This site asks a binder to satisfy two kinds of chemistry at once. Its loops and helices mix aromatic and aliphatic side chains with amides, arginines and glutamate, so covering the greasy parts risks burying a polar group without a partner. The target is an Asl1-like glycosyl hydrolase catalytic domain-containing protein from Patellogastropoda, and the binder is a nanobody. All structures and binding outcomes here come from a prediction model, with nothing measured in an assay.

Target sequence: MLRYVVLLLMTTSLHITLAKSSKKGVGICSSAFKCGDTWKFDGVAWWYDWRFDQGERKWAKCKGAARPGYIPMIFDGASANRATIPRDAKTVLGFNEPNWQNQANMTPRQAARVWRIVERKAGNRRLVSPAVGGCDVVPKRCFDWLGAFFRACRGCRVDFVAFHGYSCNANTIMSAIQQVHQRFNRKIWLTEFGCRHMPNEGATINFMKIILPKLERSPYVGGYAWFCHRQDANHGRTLPHTSLMYSNRPALNRVGRFYNNFAK

Starting nanobody: EVKLVESGGGLVQPGGSLRLSCAASGFTVSNYIVGWYRQTPGKQRDLVADIDFGGYTNYGDSVKGRFTISRDNTKNTVYLQMNSLKPEDTAVYYCARLEKKGPVFSLYWGQGTQVTVSS

In silico complex, binder last:
Amino acid sequence: MLRYVVLLLMTTSLHITLAKSSKKGVGICSSAFKCGDTWKFDGVAWWYDWRFDQGERKWAKCKGAARPGYIPMIFDGASANRATIPRDAKTVLGFNEPNWQNQANMTPRQAARVWRIVERKAGNRRLVSPAVGGCDVVPKRCFDWLGAFFRACRGCRVDFVAFHGYSCNANTIMSAIQQVHQRFNRKIWLTEFGCRHMPNEGATINFMKIILPKLERSPYVGGYAWFCHRQDANHGRTLPHTSLMYSNRPALNRVGRFYNNFAK
Amino acid sequence: EVKLVESGGGLVQPGGSLRLSCAASGFTVSNYIVGWYRQTPGKQRDLVADIDFGGYTNYGDSVKGRFTISRDNTKNTVYLQMNSLKPEDTAVYYCARLEKKGPVFSLYWGQGTQVTVSS
């Protein structure tokens, strides 16, 4: 009797979420992380924290395991040498924004040389390309950097292409996804996205109402992750109204409840 | 060494105009998001405008239509043209470069330039 009532209510309210997303993920920002945060996102398929060790220093003080679905990242060349990929990981993310001097900071040739280490560490796991910065607004940045990377990395295994998008125009991001897919013939992982300069949470939710269905329906998208789960004051100044959690409470805010429940 | 040097502030009457300049050195402005923020005493620094890699601009609601951000890549300089100035535009104006390292966003600040709009 109780199971039928739950199913009826879930069918009525879960019609949007009955097609559970295999693509939807979330970035876990280490500067604002609190214990138990990953478990608040039961509507995502995966999460990552820009590390390969689940943020060992902060997570080690937490009781209990983080939720399943962790995807490790090999952030840069130094990380490639140190990395030990968790045994149960099925996917490995490549270098973070290697075209930026304050990120991984690698030329395409350097990245190609180090990619041999990445391949060996990943084994038969799915490999996601270096995530080039600024590609949604200037797709040529992806074409030039990734093009040079693939030319220098002949025979390298790269299963998906990643990039980041912070345009407040959903069609700008979706057009970049299509163009990068057409150029490199791989599904796209949008491993960071959000909109800068949202005037309020309602505007962020309206952006999500437009872009999330497009990401889910696209045959060119293999995964996506919102930036990010919780933000401190500095993040709030640069990416206002994009946090998914209250800064000082163990709860999803209005934006986070919408994101988590979409295609849950 | 990364530097941001603001200039062009001053005292102006309501309805007047000013042009602020942010001269950058130690990095190429077109490879970063660079913007203008303003602060009144006791308050946080608020976004006025920024310009991204592709030249796309964003504005705070209170300045939209009155202020124009622009970039001159040959001078490695970002400008803020401020028109139809109001007393509530009185603030210290800061140039800032968006910093990002992994999941961490922060701002690298210039020293600021004072804008005073008084009747």

Numbering runs sequentially along each chain, not by an antibody scheme. Each step modifies the template, meaning the best design so far.

## Step 1: CDR2 and CDR3 together

G54E+K100R gives a predicted gain and becomes the template. G54 only grazes target V137 and V138, whereas E54 hydrogen-bonds to target H197. R100 keeps the lysine's salt bridges to target E97 and E192 and its backbone hydrogen bonds, and adds packing against target F227, which suits a flat guanidinium group. The pose also shifts, and neither change can be credited alone.

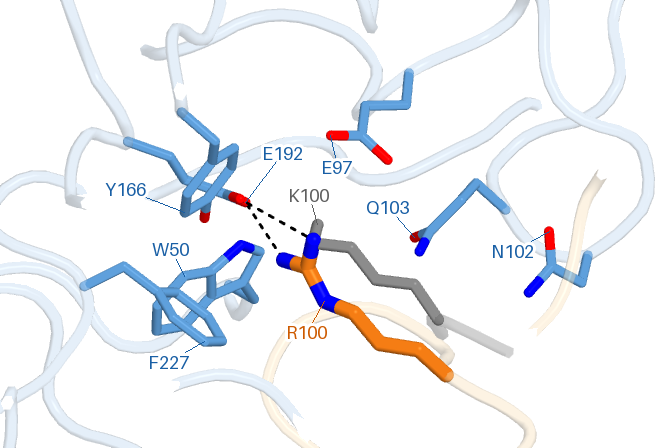
K100R near target E97, E192 and F227, with the old side chain gray, the new one orange and target residues blue. In every panel, a dashed line is a polar contact in that particular model; the discussion ignores those that don't recur across predictions.

## Step 2: Positions 52 and 53

D52E+F53M is predicted to be tolerated, without benefit, so the template stays. The longer E52 forms a salt bridge with target R196, while position 53 moves from that arginine to target W100. Elsewhere, binder D50 loses its salt bridge to target R237 and binder E54 trades target H197 for R141, so the exchanges may cancel.

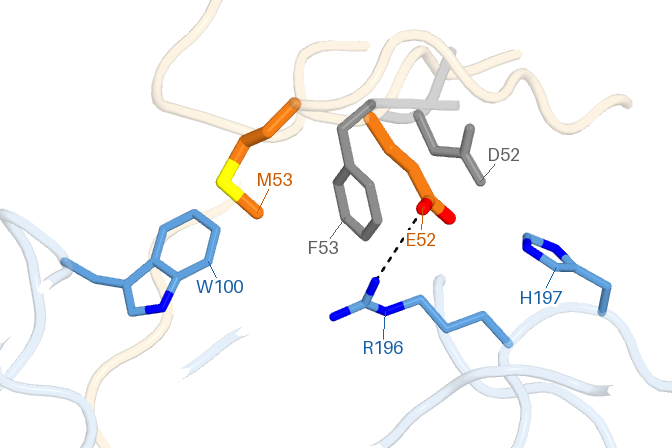
D52E+F53M beside target W100, R196 and H197.

## Step 3: The same pair with position 58

D52E+F53M+N58Y is a better predicted binder, and all three changes carry forward. N58 hardly reaches the target, but Y58 lies against target R196 and H197. In the shifted pose, binder E52 pairs with target R141 and binder M53 rests on target W100. Only N58Y distinguishes this from step 2, so it makes the difference in this background, plausibly by offering a broad ring to two flat side chains.

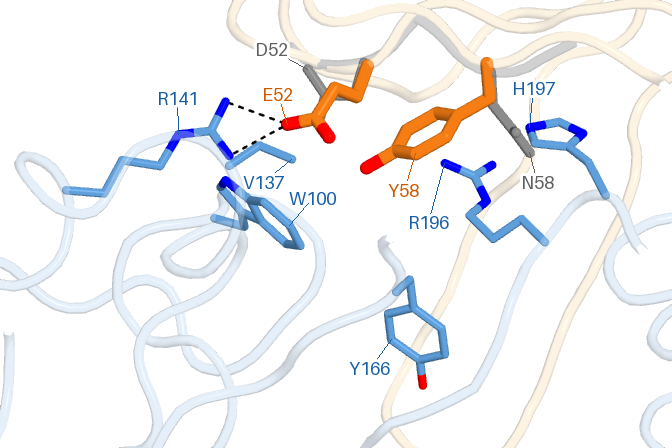
N58Y and D52E near target R141, R196 and H197, with the old binder laid onto the new pose.

## Step 4: Methionine at 52

E52M leaves predicted affinity about level and is not kept. A salt bridge to target R141 gives way to packing against target R196. Apparently the charge at this CDR2 position is replaceable.

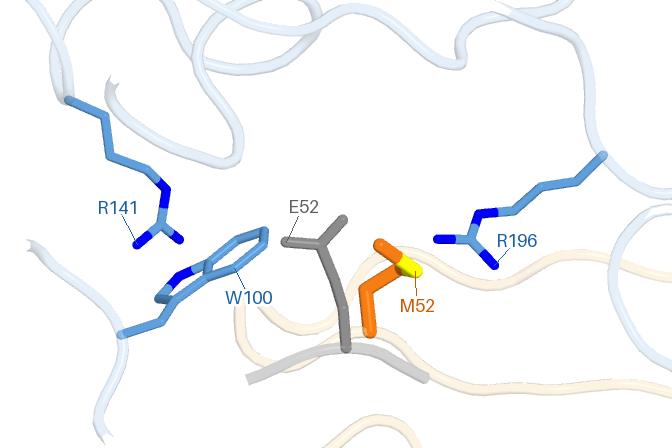
E52M with target W100, R141 and R196.

## Step 5: Larger side chains at 54 and 103

E54W+P103M is predicted to be severely damaging, and the template stands. W54 exchanges a salt bridge with target R141 for packing on target G133, G134 and V138. In CDR3, M103 still touches target C29 and W50, but its backbone hydrogen bond moves from target H235 to S31. Nearby, binder R100 loses target E97 and binder G102 loses target Q103. Proline may be holding this loop in shape, though the pair does not isolate it.

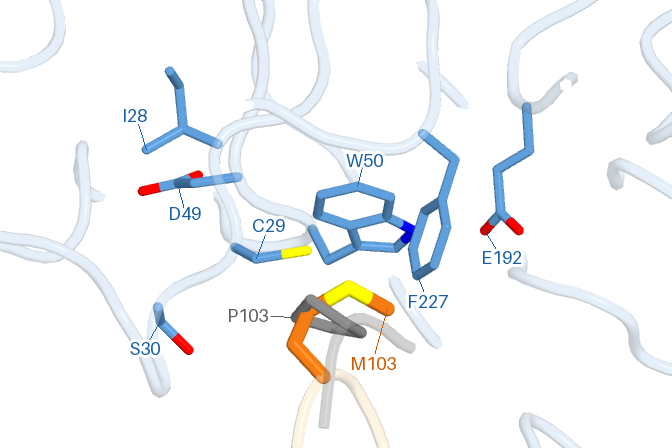
P103M among target C29, W50 and F227.

## Step 6: Two CDR2 tyrosines

Y56M+Y59W makes little predicted difference and is set aside. Y56 packs against target V137 and V138, Y59 just brushes target H197, and neither replacement holds a steady contact. Binder E54 picks up target V138, which may compensate.

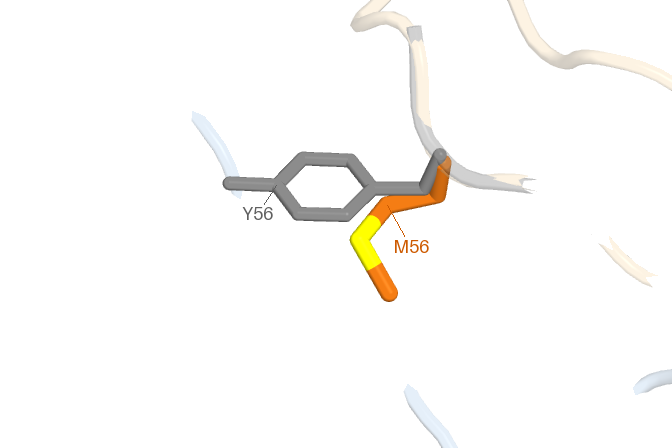
Y56M, with the old binder laid onto the new pose and no target residue close enough to draw.

## Step 7: Tryptophan at 58

With Y58W, expected affinity is essentially unchanged, so tyrosine stays. The indole retains target H197 but not R196, and binder framework residue L47 loses its own contact with that histidine. Either ring seems adequate here.

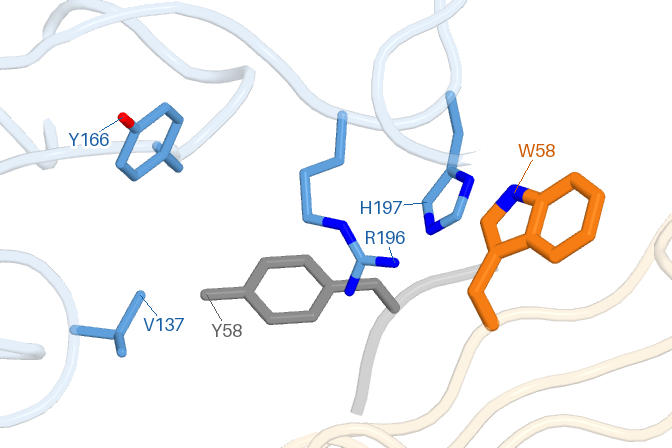
Y58W next to target R196 and H197.

## Step 8: Aromatics at 54 and 105

E54W+F105Y brings a large predicted gain and becomes the template. W54 gives up the salt bridge to target R141 and covers target W100, V137 and V138, a hydrophobic patch well suited to an indole. Y105 sits much as phenylalanine does, against target F227, N234, H235 and L239, while target T238 passes to binder I33.

The contacts point toward W54, without isolating it. Since E54W also appears in step 5, P103M now looks the likelier cause of that loss.

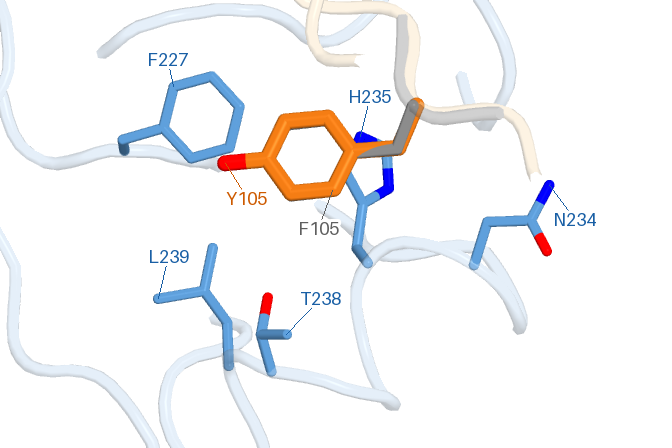
F105Y against target F227, N234, H235 and L239.

## Step 9: Threonines in CDR3

R100T+V104T+S106T is a far poorer predicted binder and is dropped. In the template, R100 forms a salt bridge with target E97 and backbone hydrogen bonds with target N102 and Q103, while binder V104 and S106 make only glancing contact. The variant cannot be placed reliably, so there are no new contacts to read. Losing the long cation could be responsible, as could crowding the loop with beta-branched residues.

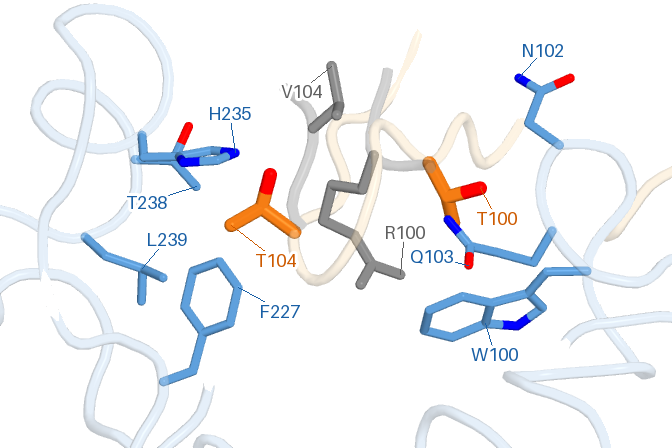
R100T and V104T with target N102, Q103, F227 and H235.

## Step 10: Aspartate in CDR1

Y32D is expected to enhance affinity, and it joins the template. Tyrosine packs against target N102, whereas aspartate hydrogen-bonds to it, a natural match for an amide. Binder R100 also gains a hydrogen bond to target Y166, a salt bridge to target E192 and packing on target F227, although binder E52 loses a salt bridge to target R196. The gain belongs to this one change, but part of it may arise indirectly through the seating of CDR3.

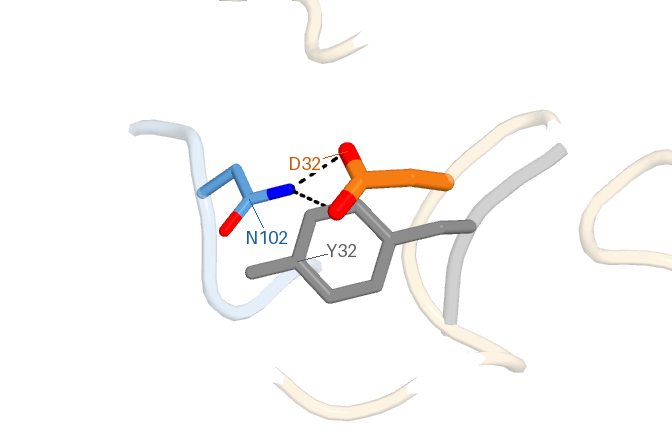
Y32D beside target N102.

## Step 11: Glutamines in CDR3

R100Q+P103Q produces a predicted loss and is not adopted. Q100 keeps the backbone hydrogen bond to target Q103 but loses target E192, Y166 and F227. The glutamine at binder position 103 adds hydrogen bonds to target S30 and the backbone of target D49, yet binder W54 comes away from target W100, V137 and V138. The new polar contacts seem not to repay the lost charge pair and hydrophobic packing.

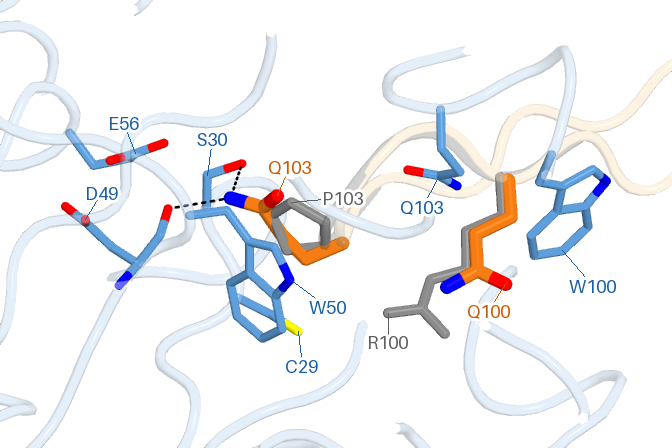
R100Q+P103Q near target S30, D49, W100 and Q103.

## Step 12: Positions 101, 102 and 107

K101L+G102L+L107D is expected to reduce affinity sharply, leaving the template as it is. Originally, K101 scarcely meets the target, G102 makes a backbone hydrogen bond to target Q103, and binder L107 leans on target R237. No dependable pose emerges for the variant. Leucine may not fit a turn that glycine allows, but the three effects cannot be separated.

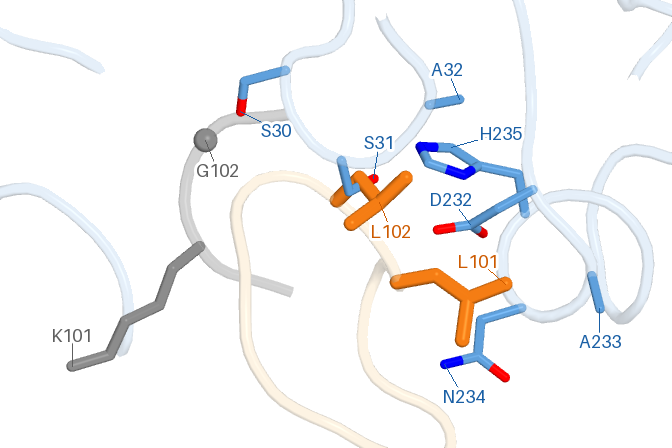
K101L and G102L near target S30, S31, N234 and H235, with the variant laid onto the earlier design's pose.

## Step 13: Three CDR1 positions

S30F+N31H+I33S is a poorer predicted binder and is discarded. Position 30 stays marginal even as phenylalanine. H31 packs against target W100 and Q101 but lacks the asparagine's hydrogen bonds to target Q101 and N102, and S33 loses the isoleucine's contact with target T238. Either of these losses could explain the outcome.

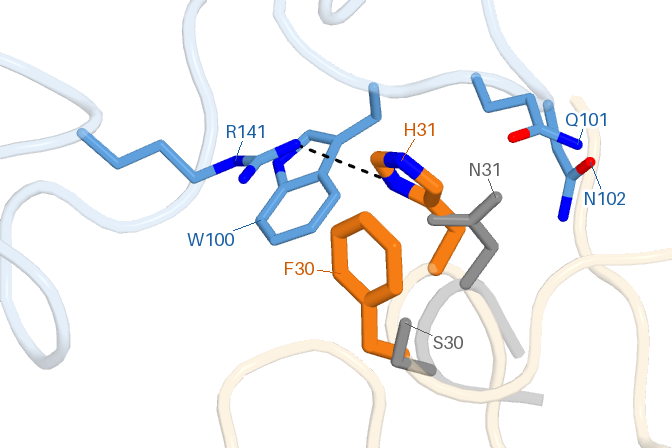
S30F and N31H with target W100, Q101, N102 and R141.

## Step 14: Charges in all three loops

For N31D+D50F+R100E, the predicted loss is large and the template is retained. In the template, N31 hydrogen-bonds to target Q101, and binder D50 to target H197. The variant has no trustworthy pose, so any explanation is tentative, but putting a carboxylate where R100 pairs with target E192 would probably be repulsive.

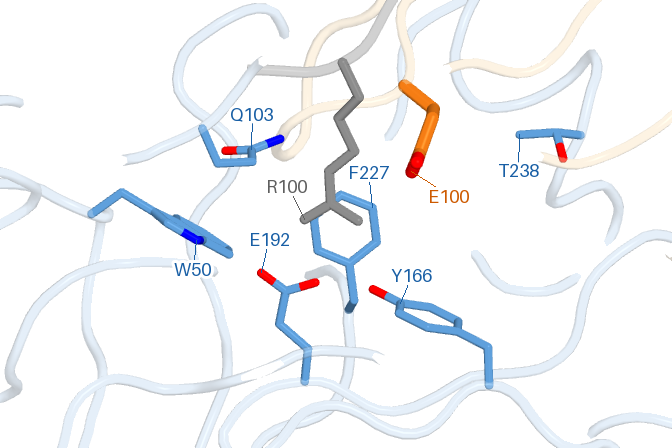
R100E near target Y166, E192 and F227, with the variant laid onto the earlier design's pose.

## Step 15: Starting residues at 100 and 105

R100K+Y105F is predicted to be tolerated, with no advantage over the template, and is not kept. K100 lacks the hydrogen bond to target Y166 but preserves the contacts with target Q103, E192 and F227. F105 keeps the tyrosine's contacts and adds target L239. Unless the two changes offset each other, neither the guanidinium nor the hydroxyl is essential, which supports W54 as the main contributor in step 8.

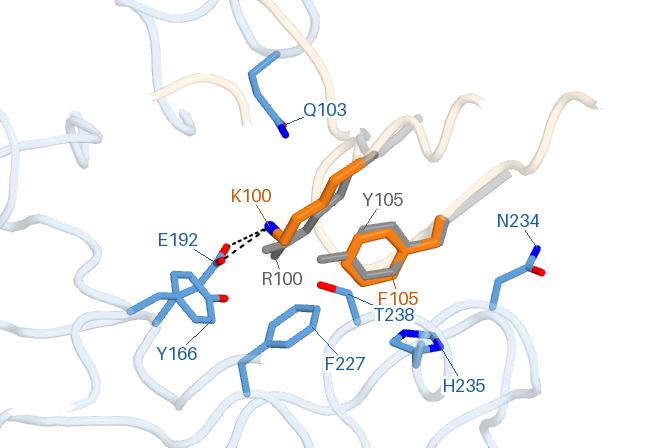
R100K+Y105F among target Y166, E192, F227 and H235.

## What this target wants

The best design is the template from step 10, which carries Y32D+D52E+F53M+G54W+N58Y+K100R+F105Y. It is a far better predicted binder than the starting nanobody, with a confidently modelled interface.

Final sequence: EVKLVESGGGLVQPGGSLRLSCAASGFTVSNDIVGWYRQTPGKQRDLVADIEMWGYTYYGDSVKGRFTISRDNTKNTVYLQMNSLKPEDTAVYYCARLERKGPVYSLYWGQGTQVTVSS

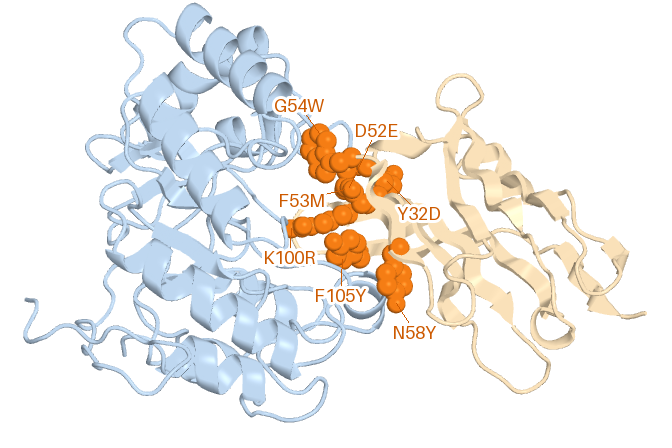
The final complex, with the target pale blue, the binder pale orange and side chains that differ from the start as orange spheres.

In CDR3, the predictions favor a long cation at 100, arginine or lysine, reaching target E192 and F227. They also favor keeping G102 and P103, with the proline against target C29 and W50, and phenylalanine or tyrosine at 105 against target F227, N234 and H235.

In CDR2, they favor tryptophan at 54 over target W100, V137 and V138, and an aromatic ring at 58 on target H197. Positions 52, 56 and 59 appear more forgiving. In CDR1, they favor small hydrogen-bonding residues, N31 and D32, facing target Q101 and N102, with binder I33 on target T238.

The main things to avoid are removing or reversing the charge at binder position 100 and replacing the glycine or proline of CDR3. Every variant that does so is a predicted loss, although each carries other changes as well.